# Fitting a nanobody to a DUF3846 domain

How can a binder cover nonpolar side chains and exposed backbone when they lie among glutamates, whose charges are costly to remove from water? This site on a DUF3846 domain-containing protein from Eubacteriales poses that problem. All structures and binding changes here are computed, not measured, and reflect a structure prediction model's assessment of each variant's interface.

Target: MQVIRKDPGKPPRLVEIPNTLKALQQAVGGYIETVSFCEDALVICNEEGLLMGLAPNCSFLGIPFVGTILIVGRSGEEFCSLSHTAQQLLLSQLGAGEQP

Starting nanobody: QVQLVESGGGLVQPGGSLRLSCAASGFSFQIINMTWVRQAPGKGPEWIAVIDNLGSVTRTDSTKGRFTISRDNAKNTLYLQMTSLKPEDTALYYCAKVQRFGPSVEILYRGPGTQVTVSS

Predicted starting complex, target first:
């Protein structure tokens, strides 16, 4: 699925990632947590990121994320690719300098 | 460290009501997803409902809308309002953080739980 990856201290980028628990866990470095921000998209982050002391990443919608995050599409309870419109908007918003 | 402490359980007659509370500490409660889970004697854990960071609720059909999950972020507290209780609702109830992926659920952290016993 086509998603946005944002690493601490780096710009956001589009990546292709398998829609599997293993791939998502490997991307964030542990158990995943979901943070909703609209009906068709959410943030995936490390569930234990604060406990593990992961590096500050960025603030998004007033939430200070740590460690690598993914922004993915949502259809019901399933993860999916971001729409092309969402990809463009989110790359622009995250790339506009809401950086740590 | 996340700490979860449940309260509000007890003995109640069929048709009764209880409000369970889960006090949370050690994290920014307002940004996390929280889940109520129950475990009846001799059975595996059954998730009841999840409430996300925006207050949106997903619940299991097994309770038929008799249970309402809510959260108070100012008090770092999760609630489960139970009504029309039945003997089959007898279980240990606990709040938890879970790893969910499709049909898969793994409990990462939980409280010690509060016992709910529904009996005439």
């Amino acid at each position: 699925m086509q998603v946005i990856r944002k690493d601490p201290g780096k710009p956001p980028r589009l990546v292709e990632i398998p829609n599997t628990l293993k791939a998502l866990q490997q991307a964030v470095g542990g158990y995943i947590e979901t943070v909703s921000f609209c009906e068709d998209a959410l943030v995936i982050c490390n569930e234990e990121g604060l406990l593990m002391g992961l590096a500050p990443n960025c603030s998004f919608l007033g939430i200070p994320f740590v460690g690598t995050i993914l922004i993915v599409g949502r259809s019901g309870e399933e993860f999916c690719s971001l729409s092309h419109t969402a990809q463009q908007l989110l790359l622009s918003q995250l790339g506009a300098g809401e950086q740590p | 460290q996340v700490q979860l402490v449940e309260s509000g359980g007890g003995l109640v007659q069929p048709g009764g009501s209880l409000r369970l509370s889960c006090a949370a500490s050690g994290f920014s409660f307002q940004i996390i997803n929280m889940t109520w889970v129950r475990q009846a004697p001799g059975k595996g854990p059954e998730w009841i409902a999840v409430i996300d960071n925006l207050g949106s609720v997903t619940r299991t059909d097994s309770t038929k809308g008799r249970f309402t999950i809510s959260r108070d972020n100012a008090k770092n507290t999760l609630y489960l309002q139970m009504t029309s209780l039945k003997p089959e609702d007898t279980a240990l109830y606990y709040c938890a953080k879970v790893q969910r992926f499709g049909p898969s659920v793994e409990i990462l952290y939980r409280g010690p739980g509060t016992q709910v016993t529904v009996s005439s």

Numbering is sequential along each chain, with no antibody scheme. Each mutant is made from and compared with the working design, the best so far.

## CDR3 and the target's helices and loops

The binder's Phe101 rests against target Asn19, Thr20, Leu21, Leu24 and Phe79. Does threonine in place of Phe101 disrupt association with the target?

Prediction: Yes, association is disrupted. The model cannot place this mutant reliably. Threonine is probably too small and polar for this largely nonpolar pocket.

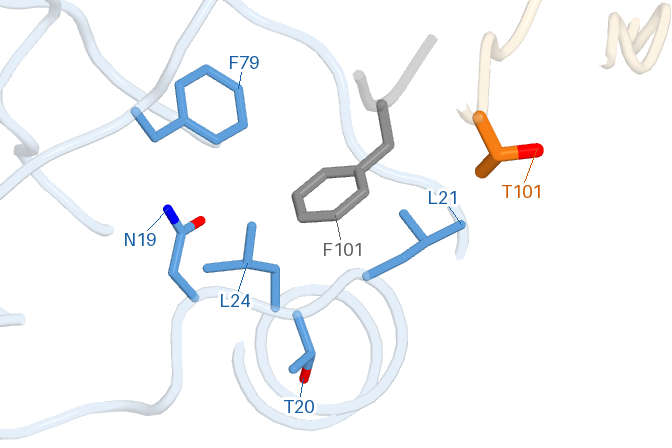
Threonine (orange) in place of Phe101 (gray), overlaid on the earlier pose, with target Leu21, Leu24 and Phe79 (blue). Throughout, dashed lines are the polar contacts of just the one model drawn; some don't hold up in repeat predictions, and the text doesn't count them.

The binder's Leu108 lies against target Tyr31 and Glu47. Is binding preserved, improved, or reduced with arginine in its place?

Prediction: Greatly improved, and this becomes the working design. Arginine keeps those contacts and adds salt bridges to target Glu47 and Glu48, the likely source of the gain. Elsewhere, binder Ile31 reaches target Val35, and binder Gln99 trades contact with target Leu21 for a hydrogen bond to Gln25.

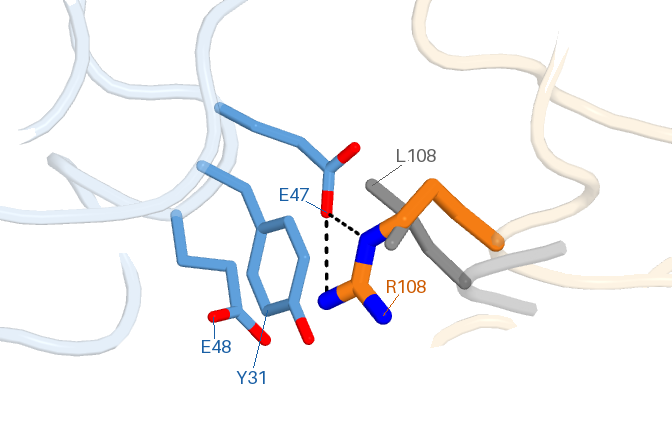
Arginine in place of Leu108, with target Tyr31, Glu47 and Glu48.

## The exposed strand and its acidic flanks

In CDR2, Asn53 touches target Val35 and Ser36, hydrogen bonding to the latter's backbone. Suppose aspartate takes its place. What happens to binding?

Prediction: It probably weakens. Aspartate bonds to the serine's side chain instead, and contacts with target Phe37, Ile63 and Glu77 disappear elsewhere. Losing the amide's hydrogen bond donor may shift the binder.

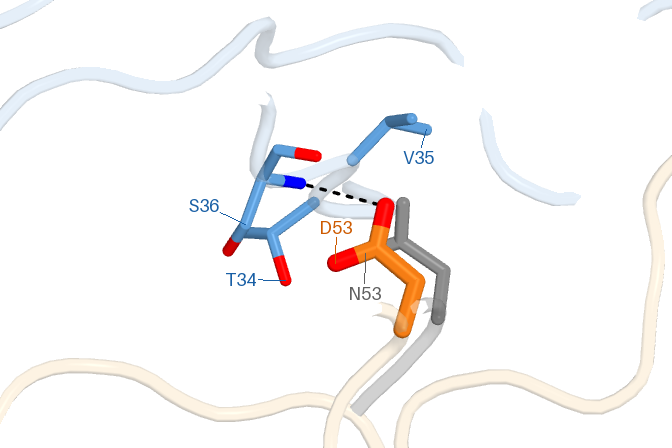
Aspartate in place of Asn53, with target Thr34, Val35 and Ser36.

In CDR3, Gln99 lies against target Tyr31 and Ile32, hydrogen bonding to that isoleucine's backbone and to target Gln25. Does arginine in its place render the binder less effective?

Prediction: Yes, far less effective. No dependable arrangement emerges. The longer, charged side chain probably cannot reproduce the amide's hydrogen bonds.

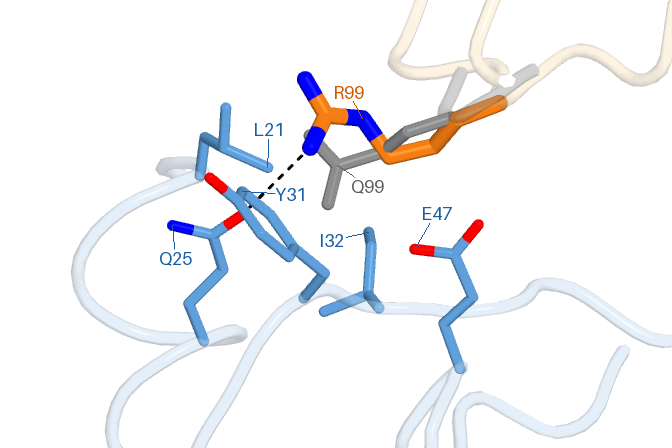
Arginine in place of Gln99, with target Gln25, Tyr31 and Ile32.

The binder's Arg108 touches target Tyr31 and pairs with Glu47 and Glu48. Does glycine in its place disrupt association?

Prediction: Yes, severely. The binder's placement becomes uncertain, plausibly because glycine offers neither charge nor a side chain to pack.

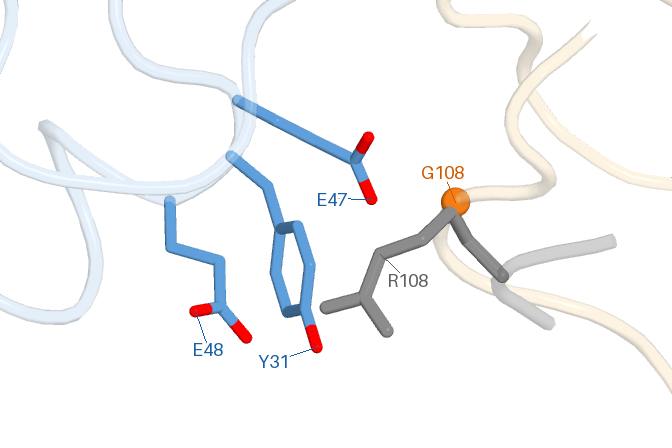
Glycine in place of Arg108, with target Tyr31, Glu47 and Glu48.

In CDR3, Arg100 forms a salt bridge with target Glu77. Is binding preserved, improved, or reduced with leucine in its place?

Prediction: Improved, and Leu100 joins the working design. The salt bridge goes, and leucine only grazes target Ile32, Thr34 and Phe79. It may suit these partly nonpolar surroundings, but the contacts alone do not explain the gain.

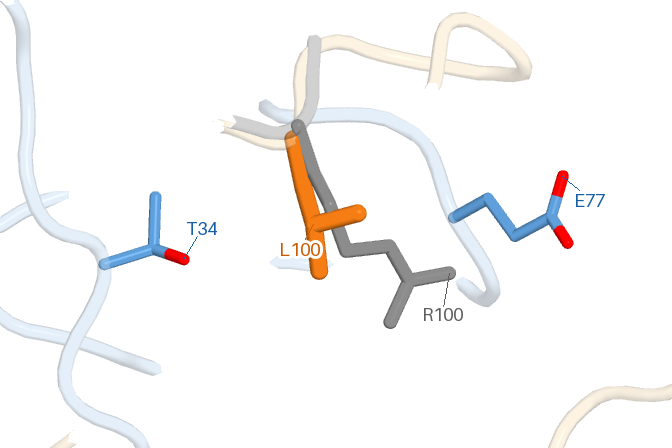
Leucine in place of Arg100, with target Thr34 and Glu77.

Suppose methionine stands in place of the binder's Arg108, which meets target Tyr31, Glu47 and Glu48. What happens to binding?

Prediction: It probably weakens. Methionine retains only the tyrosine contact. The lost salt bridges seem to outweigh a hydrogen bond gained between binder Asn33 and target Glu33.

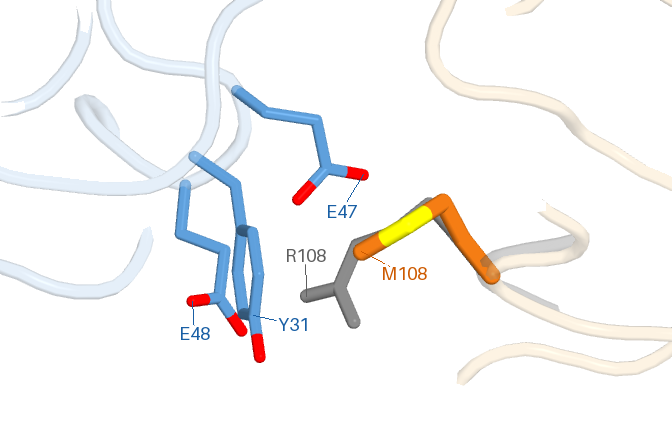
Methionine in place of Arg108, with target Tyr31, Glu47 and Glu48.

The binder's Asn53 sits against target Val35 and Ser36. Does glutamine in its place render the binder less effective?

Prediction: Yes, less effective. The bond to the target backbone survives, but packing against Ser36 goes, and binder Ile31 leaves target Val35. Alongside the aspartate result, this suggests that both length and amide chemistry matter.

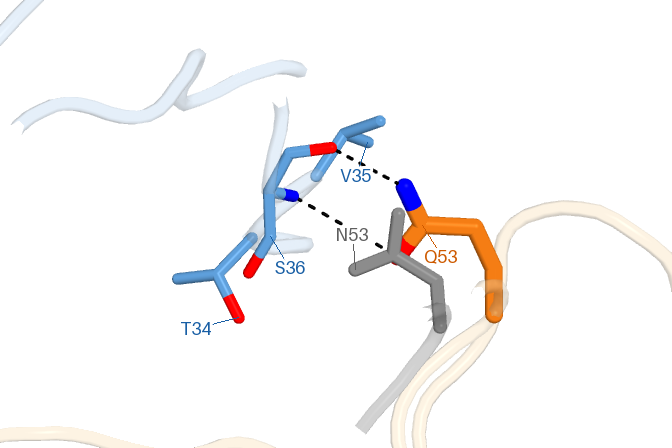
Glutamine in place of Asn53, with target Thr34, Val35 and Ser36.

## CDR1 and the middle of CDR3

The binder's own Ile32, in CDR1, leans on target Glu33. Does alanine in its place disrupt association?

Prediction: No, association is promoted, and Ala32 is carried forward. Alanine hardly reaches Glu33, but binder Ile31 now meets it, and binder Arg59 forms a salt bridge with target Glu77. Less bulk may let the binder settle more favorably.

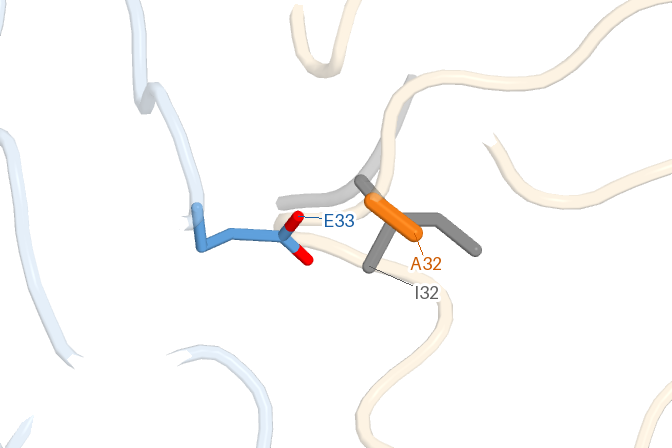
Alanine in place of binder Ile32, with target Glu33.

In CDR3, Gly102 just brushes target Glu77 and Glu78. Is binding preserved, improved, or reduced with lysine in its place?

Prediction: Reduced. Lysine contacts both and forms a salt bridge with Glu78, but binder Arg59 loses its hold on Glu77. The new pairing may displace a more useful one.

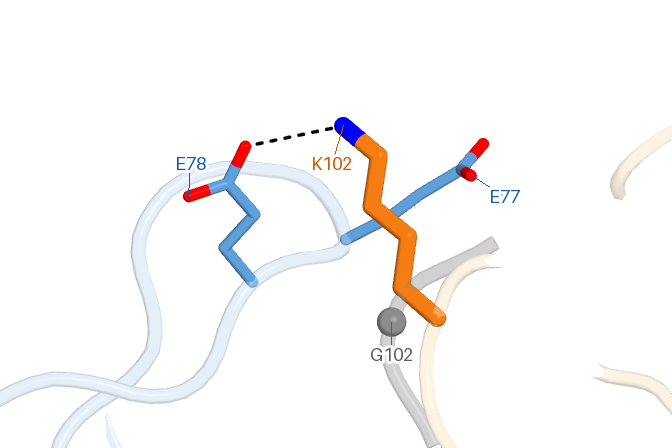
Lysine in place of Gly102, with target Glu77 and Glu78.

In CDR1, Ile31 nestles against target Glu33, Val35 and Ile63. Suppose aspartate takes its place. What happens to binding?

Prediction: It probably weakens sharply. The modelled complex is unreliable, but a negative charge would likely be unwelcome between nonpolar side chains and a glutamate.

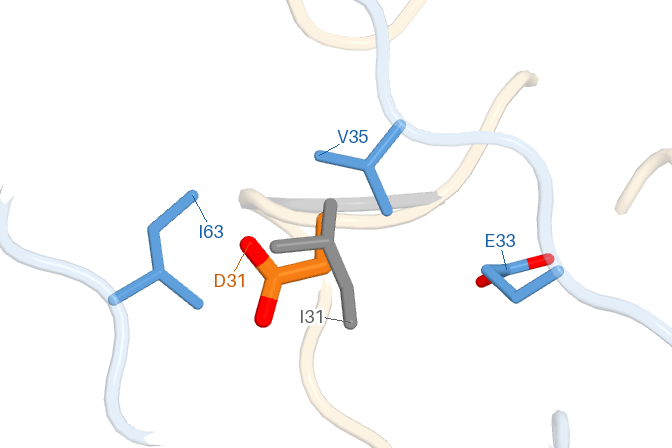
Aspartate in place of Ile31, overlaid on the earlier pose, with target Glu33, Val35 and Ile63.

Also in CDR1, Asn33 hydrogen bonds to the side chain and backbone of target Thr34. Does serine in its place render the binder less effective?

Prediction: No, about equally effective, and Asn33 stays. Serine only skims target Glu33 and Thr34, so the lost bonds may add little beyond what water supplies.

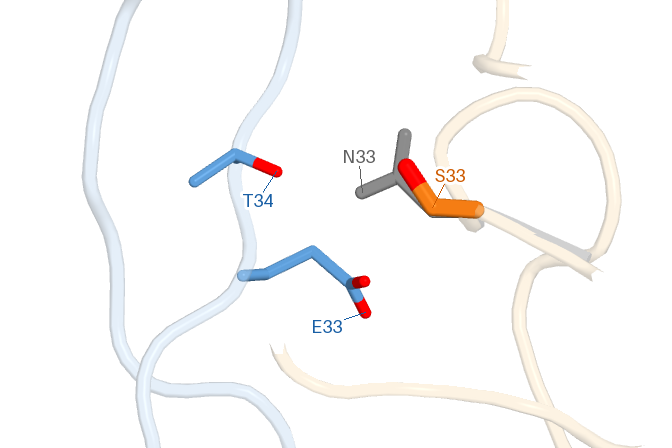
Serine in place of Asn33, with target Glu33 and Thr34.

The binder's Phe101 still contacts target Asn19, Thr20, Leu21, Leu24 and Phe79. Does tyrosine in its place disrupt association?

Prediction: No, association is essentially unaffected, and Phe101 remains. Tyrosine keeps most of the packing and hydrogen bonds to Asn19 and the backbone at Asn19 and Thr20. Given the threonine result, the ring seems to matter more than a hydroxyl.

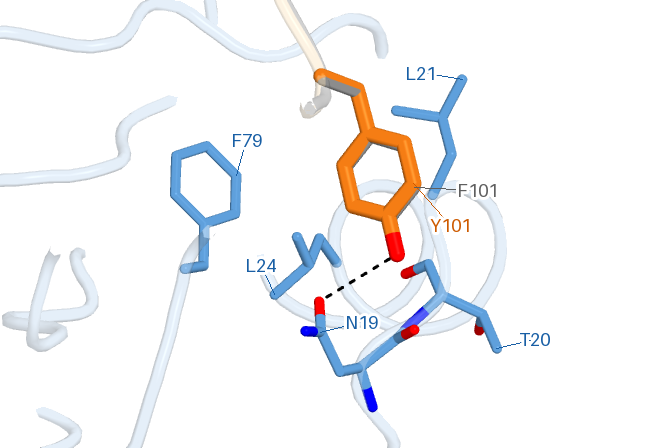
Tyrosine in place of Phe101, with target Asn19, Thr20, Leu21, Leu24 and Phe79.

## The glutamate pair and the strand's end

Binder Arg108 still engages target Tyr31, Glu47 and Glu48. Is binding preserved, improved, or reduced with glutamine in its place?

Prediction: Greatly reduced. Glutamine touches Tyr31 and Glu47, and binder Asn33 gains a backbone hydrogen bond with target Glu33. Neutral polarity apparently cannot replace the salt bridges.

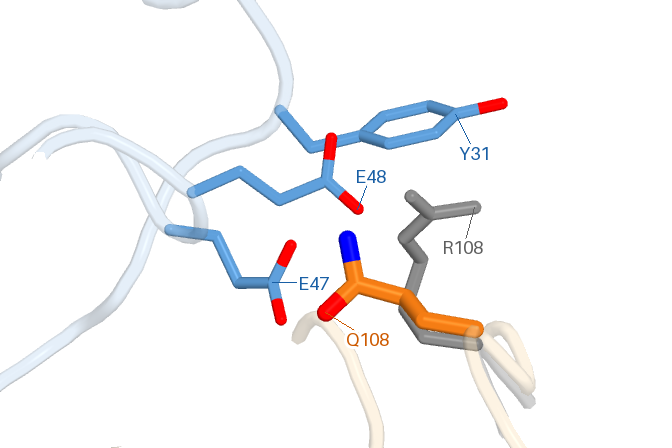
Glutamine in place of Arg108, with target Tyr31, Glu47 and Glu48.

In CDR2, Leu54 covers target Ser36 and Phe37. Suppose isoleucine takes its place. What happens to binding?

Prediction: Probably little change at all, and Leu54 is kept. Isoleucine meets Ser36 but loses Phe37, suggesting that this contact contributes little.

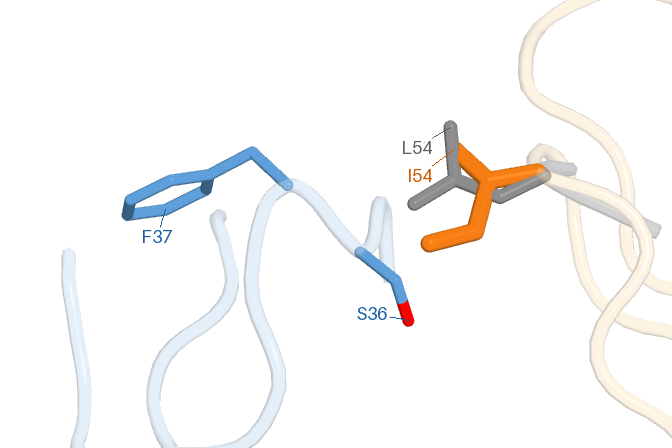
Isoleucine in place of Leu54, with target Ser36 and Phe37.

Does phenylalanine in place of Arg108, against target Tyr31, Glu47 and Glu48, render the binder less effective?

Prediction: Yes, far less effective. The ring touches the same residues without salt bridges, probably shielding the glutamates from water uncompensated. Binder Arg59 also leaves target Glu77, and binder Phe101 leaves target Asn19.

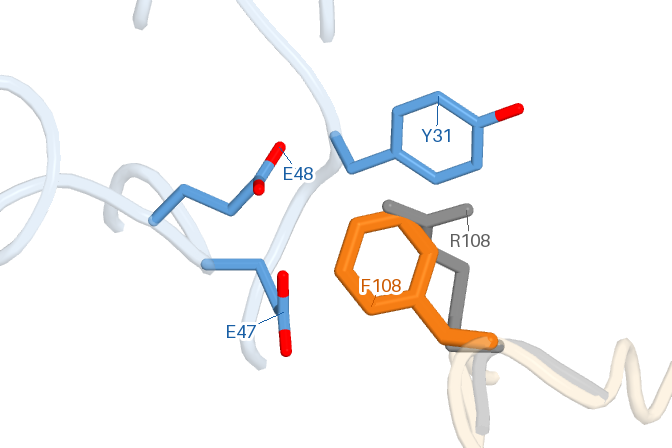
Phenylalanine in place of Arg108, with target Tyr31, Glu47 and Glu48.

## The whole interface

The best design has alanine in place of Ile32, leucine in place of Arg100 and arginine in place of Leu108. It is predicted to bind far better than the start.

Final nanobody: QVQLVESGGGLVQPGGSLRLSCAASGFSFQIANMTWVRQAPGKGPEWIAVIDNLGSVTRTDSTKGRFTISRDNAKNTLYLQMTSLKPEDTALYYCAKVQLFGPSVEIRYRGPGTQVTVSS

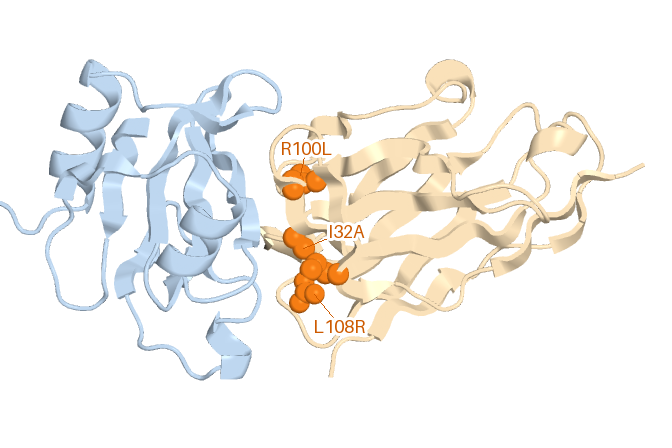
The final complex, with the target pale blue, the binder pale orange and the substituted side chains as orange spheres.

The predictions favor arginine at binder position 108, facing target Glu47 and Glu48. Every neutral alternative tried does worse, though the contacts do not explain why methionine costs least. They also favor an aromatic ring at 101, nonpolar isoleucine at 31, and the amides of Asn53 and Gln99 against the target's strand backbone.

Around these anchors, the model prefers small alanine at binder position 32 and leucine at 100, and tolerates serine at 33 and isoleucine at 54. It disfavors aspartate at 31 or 53, longer side chains at 53 or 99, and a small polar residue at 101. Positive charge is expected to help only where it fits: lysine at 102 and arginine at 100 each pair with a target glutamate, yet both trail a neutral residue.